Engineer: The site on Protein CcdB mixes greasy helix side chains with acidic groups and exposed backbone. How does a binder cover the first without stranding the others away from water? Ours is a 77-residue minibinder.

The target sequence is: MSKRVLVVDDSNLMRHCIVSCLAEAGHSVVGKARDGGEAVALYRELLPDVVTMDVTMRGKDGIAAAREILDFDPGASIVFYTLIEGPGIAKQLKEIPMLNVIRKGDEQELLRALEAKA

The starting binder is: SRGMLRKLERIYRRFLKANPEEKRILFDEFYAIAVRFVEAVLPKGEAEEILREMAELARKASLEVTVRNILRFIQTQ

Co-folded model of the target and the binder:
Amino acid sequence: MSKRVLVVDDSNLMRHCIVSCLAEAGHSVVGKARDGGEAVALYRELLPDVVTMDVTMRGKDGIAAAREILDFDPGASIVFYTLIEGPGIAKQLKEIPMLNVIRKGDEQELLRALEAKA
Amino acid sequence: SRGMLRKLERIYRRFLKANPEEKRILFDEFYAIAVRFVEAVLPKGEAEEILREMAELARKASLEVTVRNILRFIQTQ
Repeated sequence: MSKRVLVVDDSNLMRHCIVSCLAEAGHSVVGKARDGGEAVALYRELLPDVVTMDVTMRGKDGIAAAREILDFDPGASIVFYTLIEGPGIAKQLKEIPMLNVIRKGDEQELLRALEAKA
Repeated sequence: SRGMLRKLERIYRRFLKANPEEKRILFDEFYAIAVRFVEAVLPKGEAEEILREMAELARKASLEVTVRNILRFIQTQ
């Protein structure tokens, strides 16, 4: 089933890749954000079915953005799609319940996680 | 160019099946061709930005993650 997706990543290369992957799978990218602040603002405006969220971004990072989105909408579906960097990041991500963490490049895992949030 | 994309796709398929030593060799070949593709296909300013992001990805990620994401980007061009 097609999902309305907000894609959040500060890399032009990665946003193209994620958008392409989602479009190929039949999903609709309704918004694109380059940082956590934009992500929160666009979430409130668009109310997407799911957010694909990078963790490490300049300004507000993905973990902070996810907390704000969940404070606003406790039912929000967020899938982290990120480079797994060190134990500190992994530990912080486990503190946010109901979140999937998918390594960049694992496109099938990304799609499974996103589609499971139906 | 279409020829470079086909070559990148063939190298990628071999890369997936390669042992660690072969993966490094195939990565170097893949990356060199990917750089030439970006320089040939994208406007100069955009190409410079993408090349910088490719280099950062190569520095931070595994060979597998780097190759997969670069290939997907090129396939959208």

Analyst: It approaches with two helices. Its helix 3 faces target S11, N12, L13 and L83, while its helix 4 lies along the target helix from L13 to E24 and reaches E107. Every structure and outcome here is computed, and none is confirmed by experiment.

Engineer: Call the best design so far the incumbent, and compare each mutant with it. Does E53D weaken the interaction between the binder and the target?

Analyst: No, the predicted interaction tightens, and this mutant becomes the incumbent. On helix 3, D53 gives up a hydrogen bond to target S11 but keeps those to the backbone of N12 and L13. These residues begin a helix, where free amides welcome a carboxylate, and the shorter acid may fit more neatly. Elsewhere, binder T76 gains a hydrogen bond to target H16, while L57 and R72 lose packing against target L83 and S20, respectively.

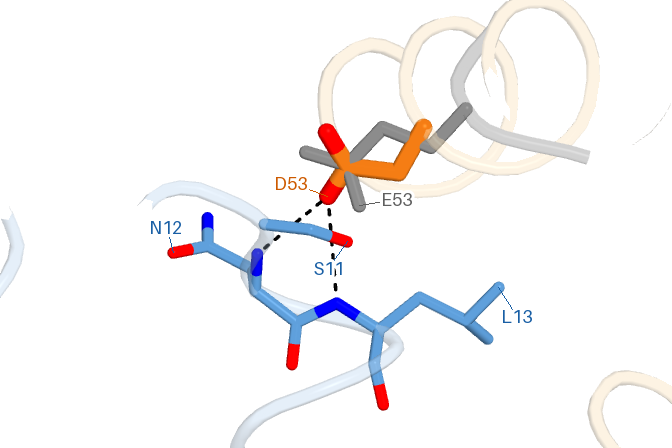
E53D beside target S11, N12 and L13, with the old side chain gray, the new one orange and the target's residues blue. Dashes in these pictures mark polar contacts in a single prediction; a bond that most other predictions lack is treated as absent in the text.

Engineer: If we make R72K, do we lose affinity?

Analyst: No, predicted affinity is kept, and the incumbent stays. Lysine on helix 4 preserves the salt bridges to target E24 and E107 and still lies against C17 and C21. Arginine's hydrogen bond to target S20 becomes simple packing, so that bond seems dispensable.

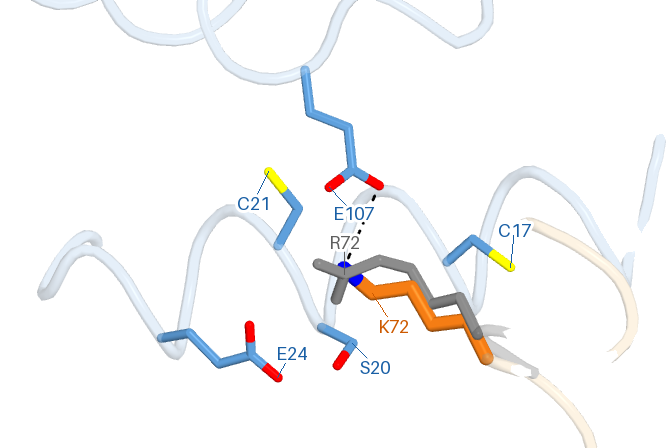
R72K with target C17, S20, C21, E24 and E107.

Engineer: What happens to binding in the N69R mutant?

Analyst: It is predicted to fall sharply. N69, on helix 4, rests against target M14, and with arginine the binder has no reliable placement. There is probably too little room for a long, charged side chain.

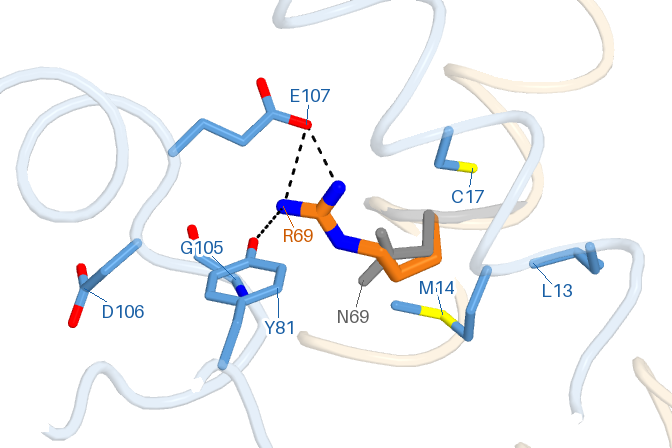
N69R among target residues including M14, C17 and G105.

Engineer: Does F73M weaken the interaction?

Analyst: Yes, it greatly weakens the modelled interaction. F73, on helix 4, lies against target L13 and H16, whereas methionine keeps H16 and loses L13. A flexible chain, though hydrophobic, apparently cannot replace the broad ring.

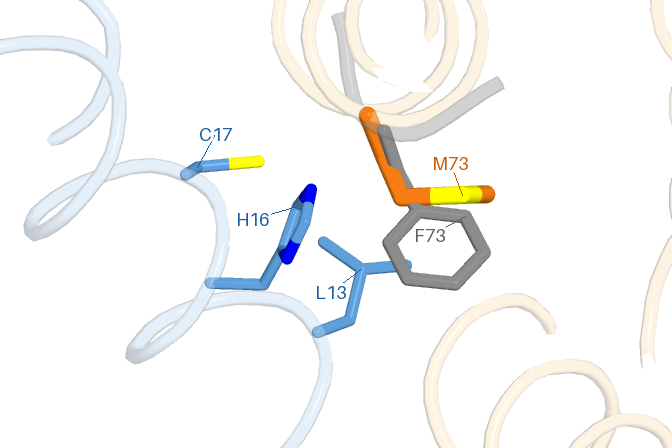
F73M beside target L13, H16 and C17.

Engineer: If we make F73Q instead, do we lose affinity?

Analyst: Yes, predicted affinity falls steeply. The ring's contacts with target L13 and H16 give way to a complex too uncertain to interpret. A polar amide is presumably a poor cover for leucine.

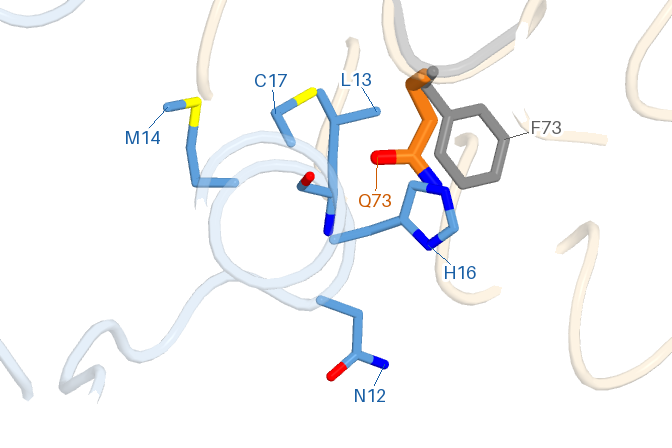
F73Q laid onto the earlier design's pose, near target L13, H16 and C17.

Engineer: What happens to binding with E49T?

Analyst: It is expected to go up, and E49T joins E53D in the incumbent. This helix 3 position trades a hydrogen bond to target N12 for packing against it. Binder R68 gains a salt bridge to target D106 and T76 meets target S20, while R72 leaves target C21. A compact side chain may let the helices settle better, though the contacts don't show which shift matters.

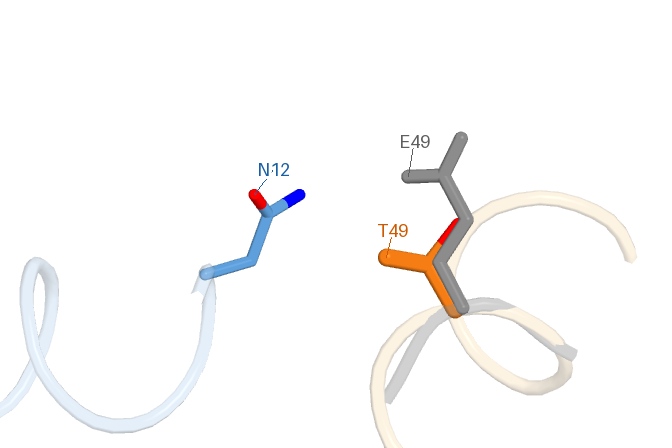
E49T next to target N12.

Engineer: Does I50K weaken the interaction?

Analyst: Yes, the prediction is much weaker. I50, on helix 3, nestles against target N12 and L13, and the lysine mutant finds no convincing way to dock. Burying a charge against that leucine is likely costly.

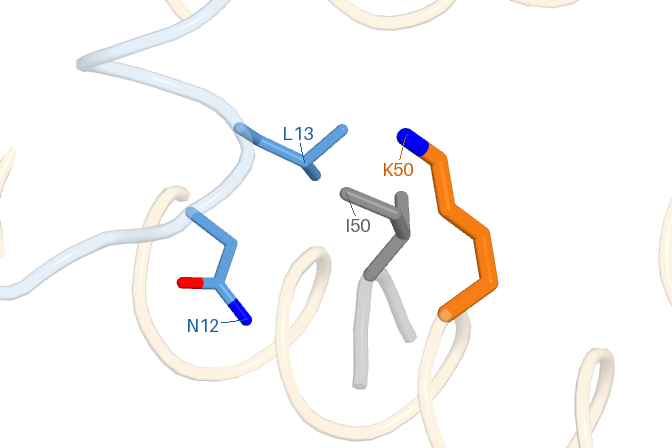
I50K with target N12 and L13.

Engineer: If we make K60Q, do we lose affinity?

Analyst: No, computed affinity holds, and the incumbent keeps K60. Either side chain reaches from the end of helix 3 to L83 in a target loop, which suggests that the contact needs no charge.

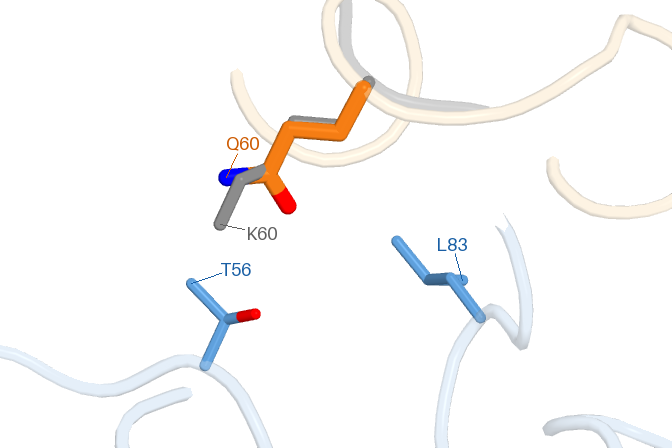
K60Q near target T56 and L83.

Engineer: What happens to binding in the F73A mutant?

Analyst: It is predicted to drop a long way, and no dependable bound arrangement emerges. Alanine suits a helix, but its methyl group probably cannot span target L13 and H16 as the ring does.

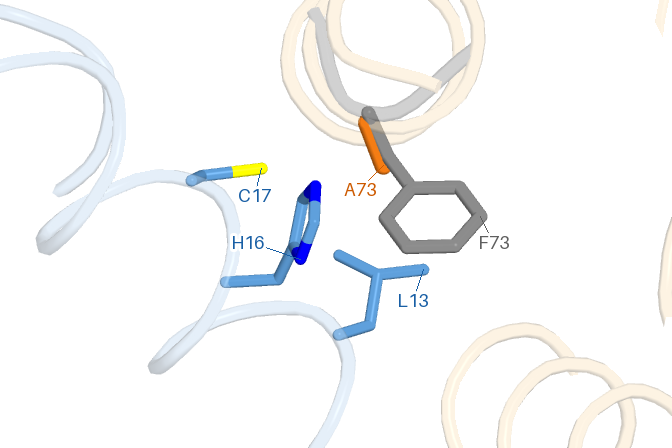
F73A superimposed on the earlier design's pose, with target L13, H16 and C17.

Engineer: Does D53V weaken the interaction?

Analyst: Yes, severely in the prediction, which leaves the binder's position unresolved. Valine's side chain cannot accept the hydrogen bonds that D53 takes from the backbone of target N12 and L13. It may shield those amides from water while offering nothing in return.

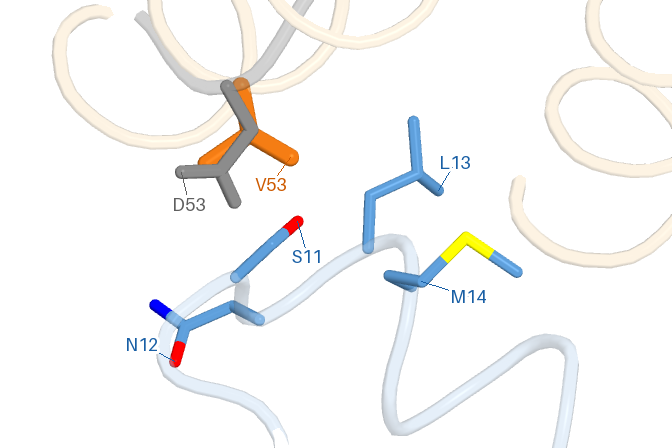
D53V beside target S11, N12, L13 and M14.

Engineer: If we make L57F, do we lose affinity?

Analyst: No, expected affinity is about the same, so L57 stays. In the incumbent, this helix 3 leucine is back in touch with target L83, and phenylalanine reaches M14 and K104 as well. The contacts don't explain why that wider coverage brings no gain.

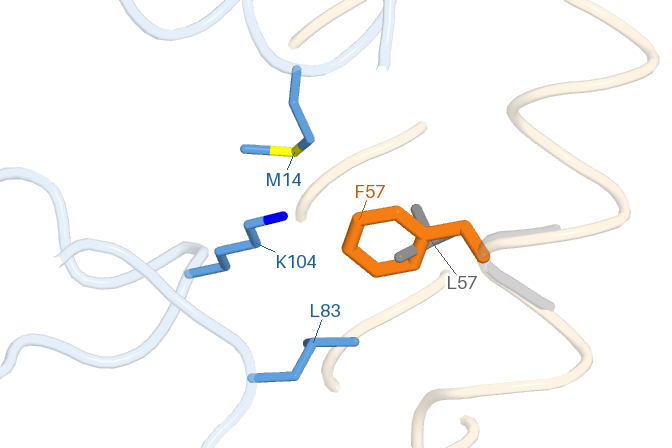
L57F with target M14, L83 and K104.

Engineer: What happens to binding with D53S?

Analyst: Modelled binding goes far down. Serine still touches target L13 and bonds to the backbone of N12, but loses the L13 backbone bond and the S11 contact. Binder T76 also leaves target S20. A small neutral hydroxyl seems unable to cap this helix as a carboxylate does.

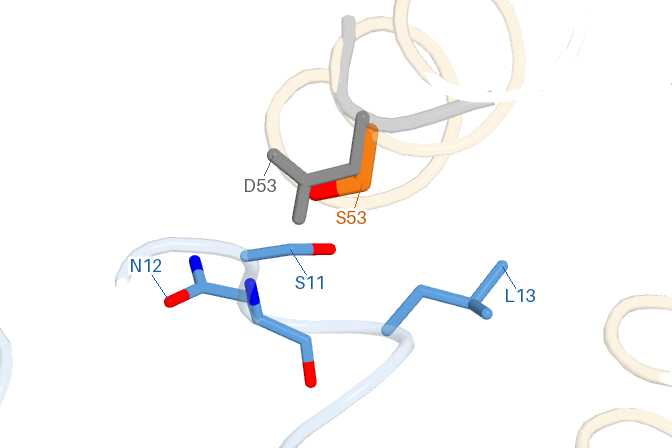
D53S next to target S11, N12 and L13.

Engineer: Does F73T weaken the interaction?

Analyst: Yes, it is predicted to weaken greatly, with no trustworthy docking. Threonine is short, partly polar and less comfortable in a helix, so it probably leaves bare the surface of target L13 and H16 that F73 covers.

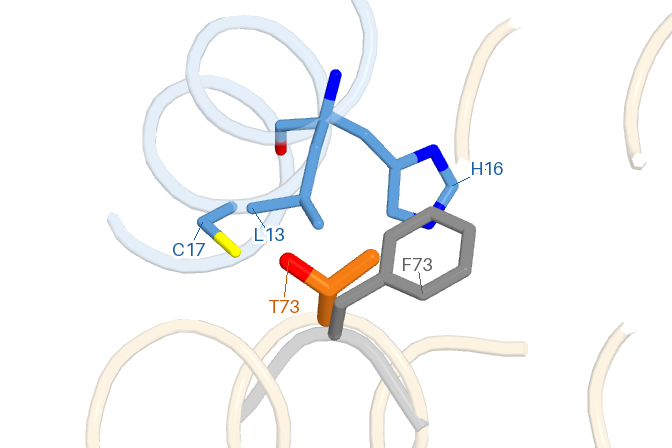
F73T laid onto the earlier design's pose, beside target L13, H16 and C17.

Engineer: If we make R72F, do we lose affinity?

Analyst: No, modelled affinity is kept, and the incumbent is unchanged. Arginine's salt bridges to target E24 and E107 vanish, but the ring lies across C17, S20, C21 and E24. Binder R68 switches its salt bridge from target D106 to E107, binder M54 meets target L13, and T76 loses target S20. The new packing and charge pairing may offset the losses.

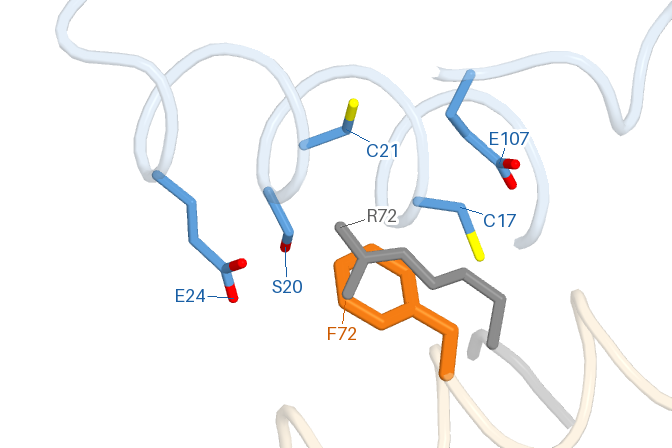
R72F among target C17, S20, C21, E24 and E107.

Engineer: What happens to binding in the I50S mutant?

Analyst: It is expected to fall heavily. Isoleucine presses against target N12 and L13, while serine makes no lasting contact with the target. Together with I50K, this suggests a need for nonpolar bulk.

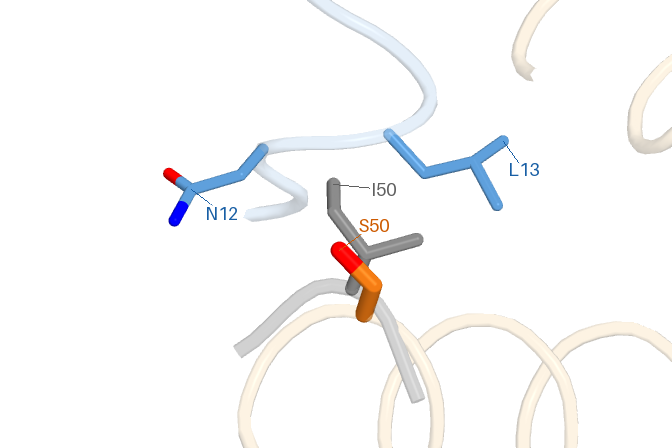
I50S beside target N12 and L13.

Engineer: Does R72E weaken the interaction?

Analyst: Yes, the computed interaction is far weaker, and the binder has no well-defined seat. An acid replaces the partner of target E24 and E107. Since lysine and phenylalanine are both tolerated, repulsion is a likelier cause than the missing salt bridges alone.

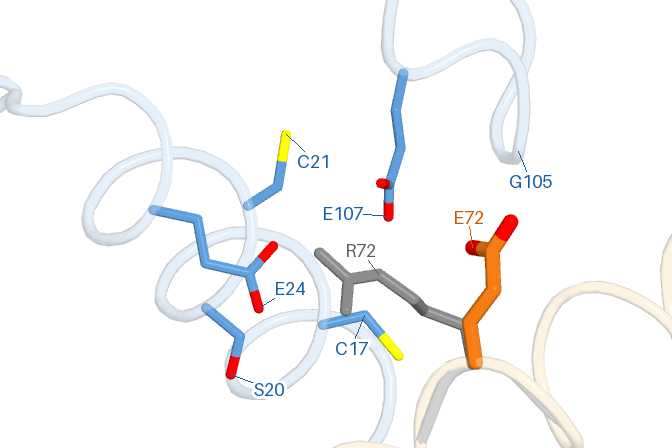
R72E superimposed on the earlier design's pose, near target C17, E24 and E107.

Engineer: If we make R68K, do we lose affinity?

Analyst: No, we gain predicted affinity, and this mutant becomes the incumbent. Like arginine, lysine on helix 4 touches target G105 and forms a salt bridge with D106. It adds a hydrogen bond to the G105 backbone, so its shorter reach may suit that loop better.

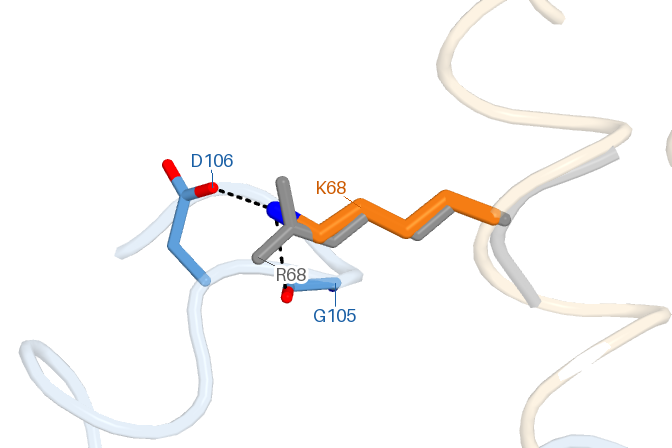
R68K with target G105 and D106.

Engineer: Which design comes out best overall?

Analyst: The one carrying E49T, E53D and R68K. Its predicted binding is far better than the starting binder's, and its interface is modelled with confidence.

Its sequence is: SRGMLRKLERIYRRFLKANPEEKRILFDEFYAIAVRFVEAVLPKGEAETILRDMAELARKASLEVTVKNILRFIQTQ

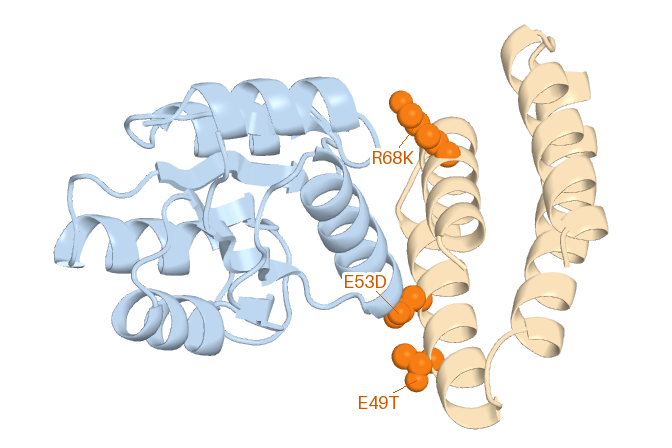
The whole final complex, with the target pale blue, the binder pale orange and the side chains changed by E49T, E53D and R68K as orange spheres.

Engineer: So what does this target want from a binder?

Analyst: The predictions favor a close fit around target L13, with nonpolar bulk at binder position 50, phenylalanine at 73 reaching across to target H16, and aspartate at 53 meeting the backbone where the target helix begins. They also favor threonine at 49 against target N12, and lysine at 68 against target G105 and D106. Binder N69 is worth keeping: in the final model it touches target M14 and bonds to the backbone of K104 and G105.

There is more freedom at binder 72, which accepts a positive charge or a phenyl ring, and at 57 and 60, where the edits tried change little. The predictions argue against an acid at 72, arginine at 69, a charged or small polar residue at 50, and giving up either the carboxylate at 53 or the ring at 73.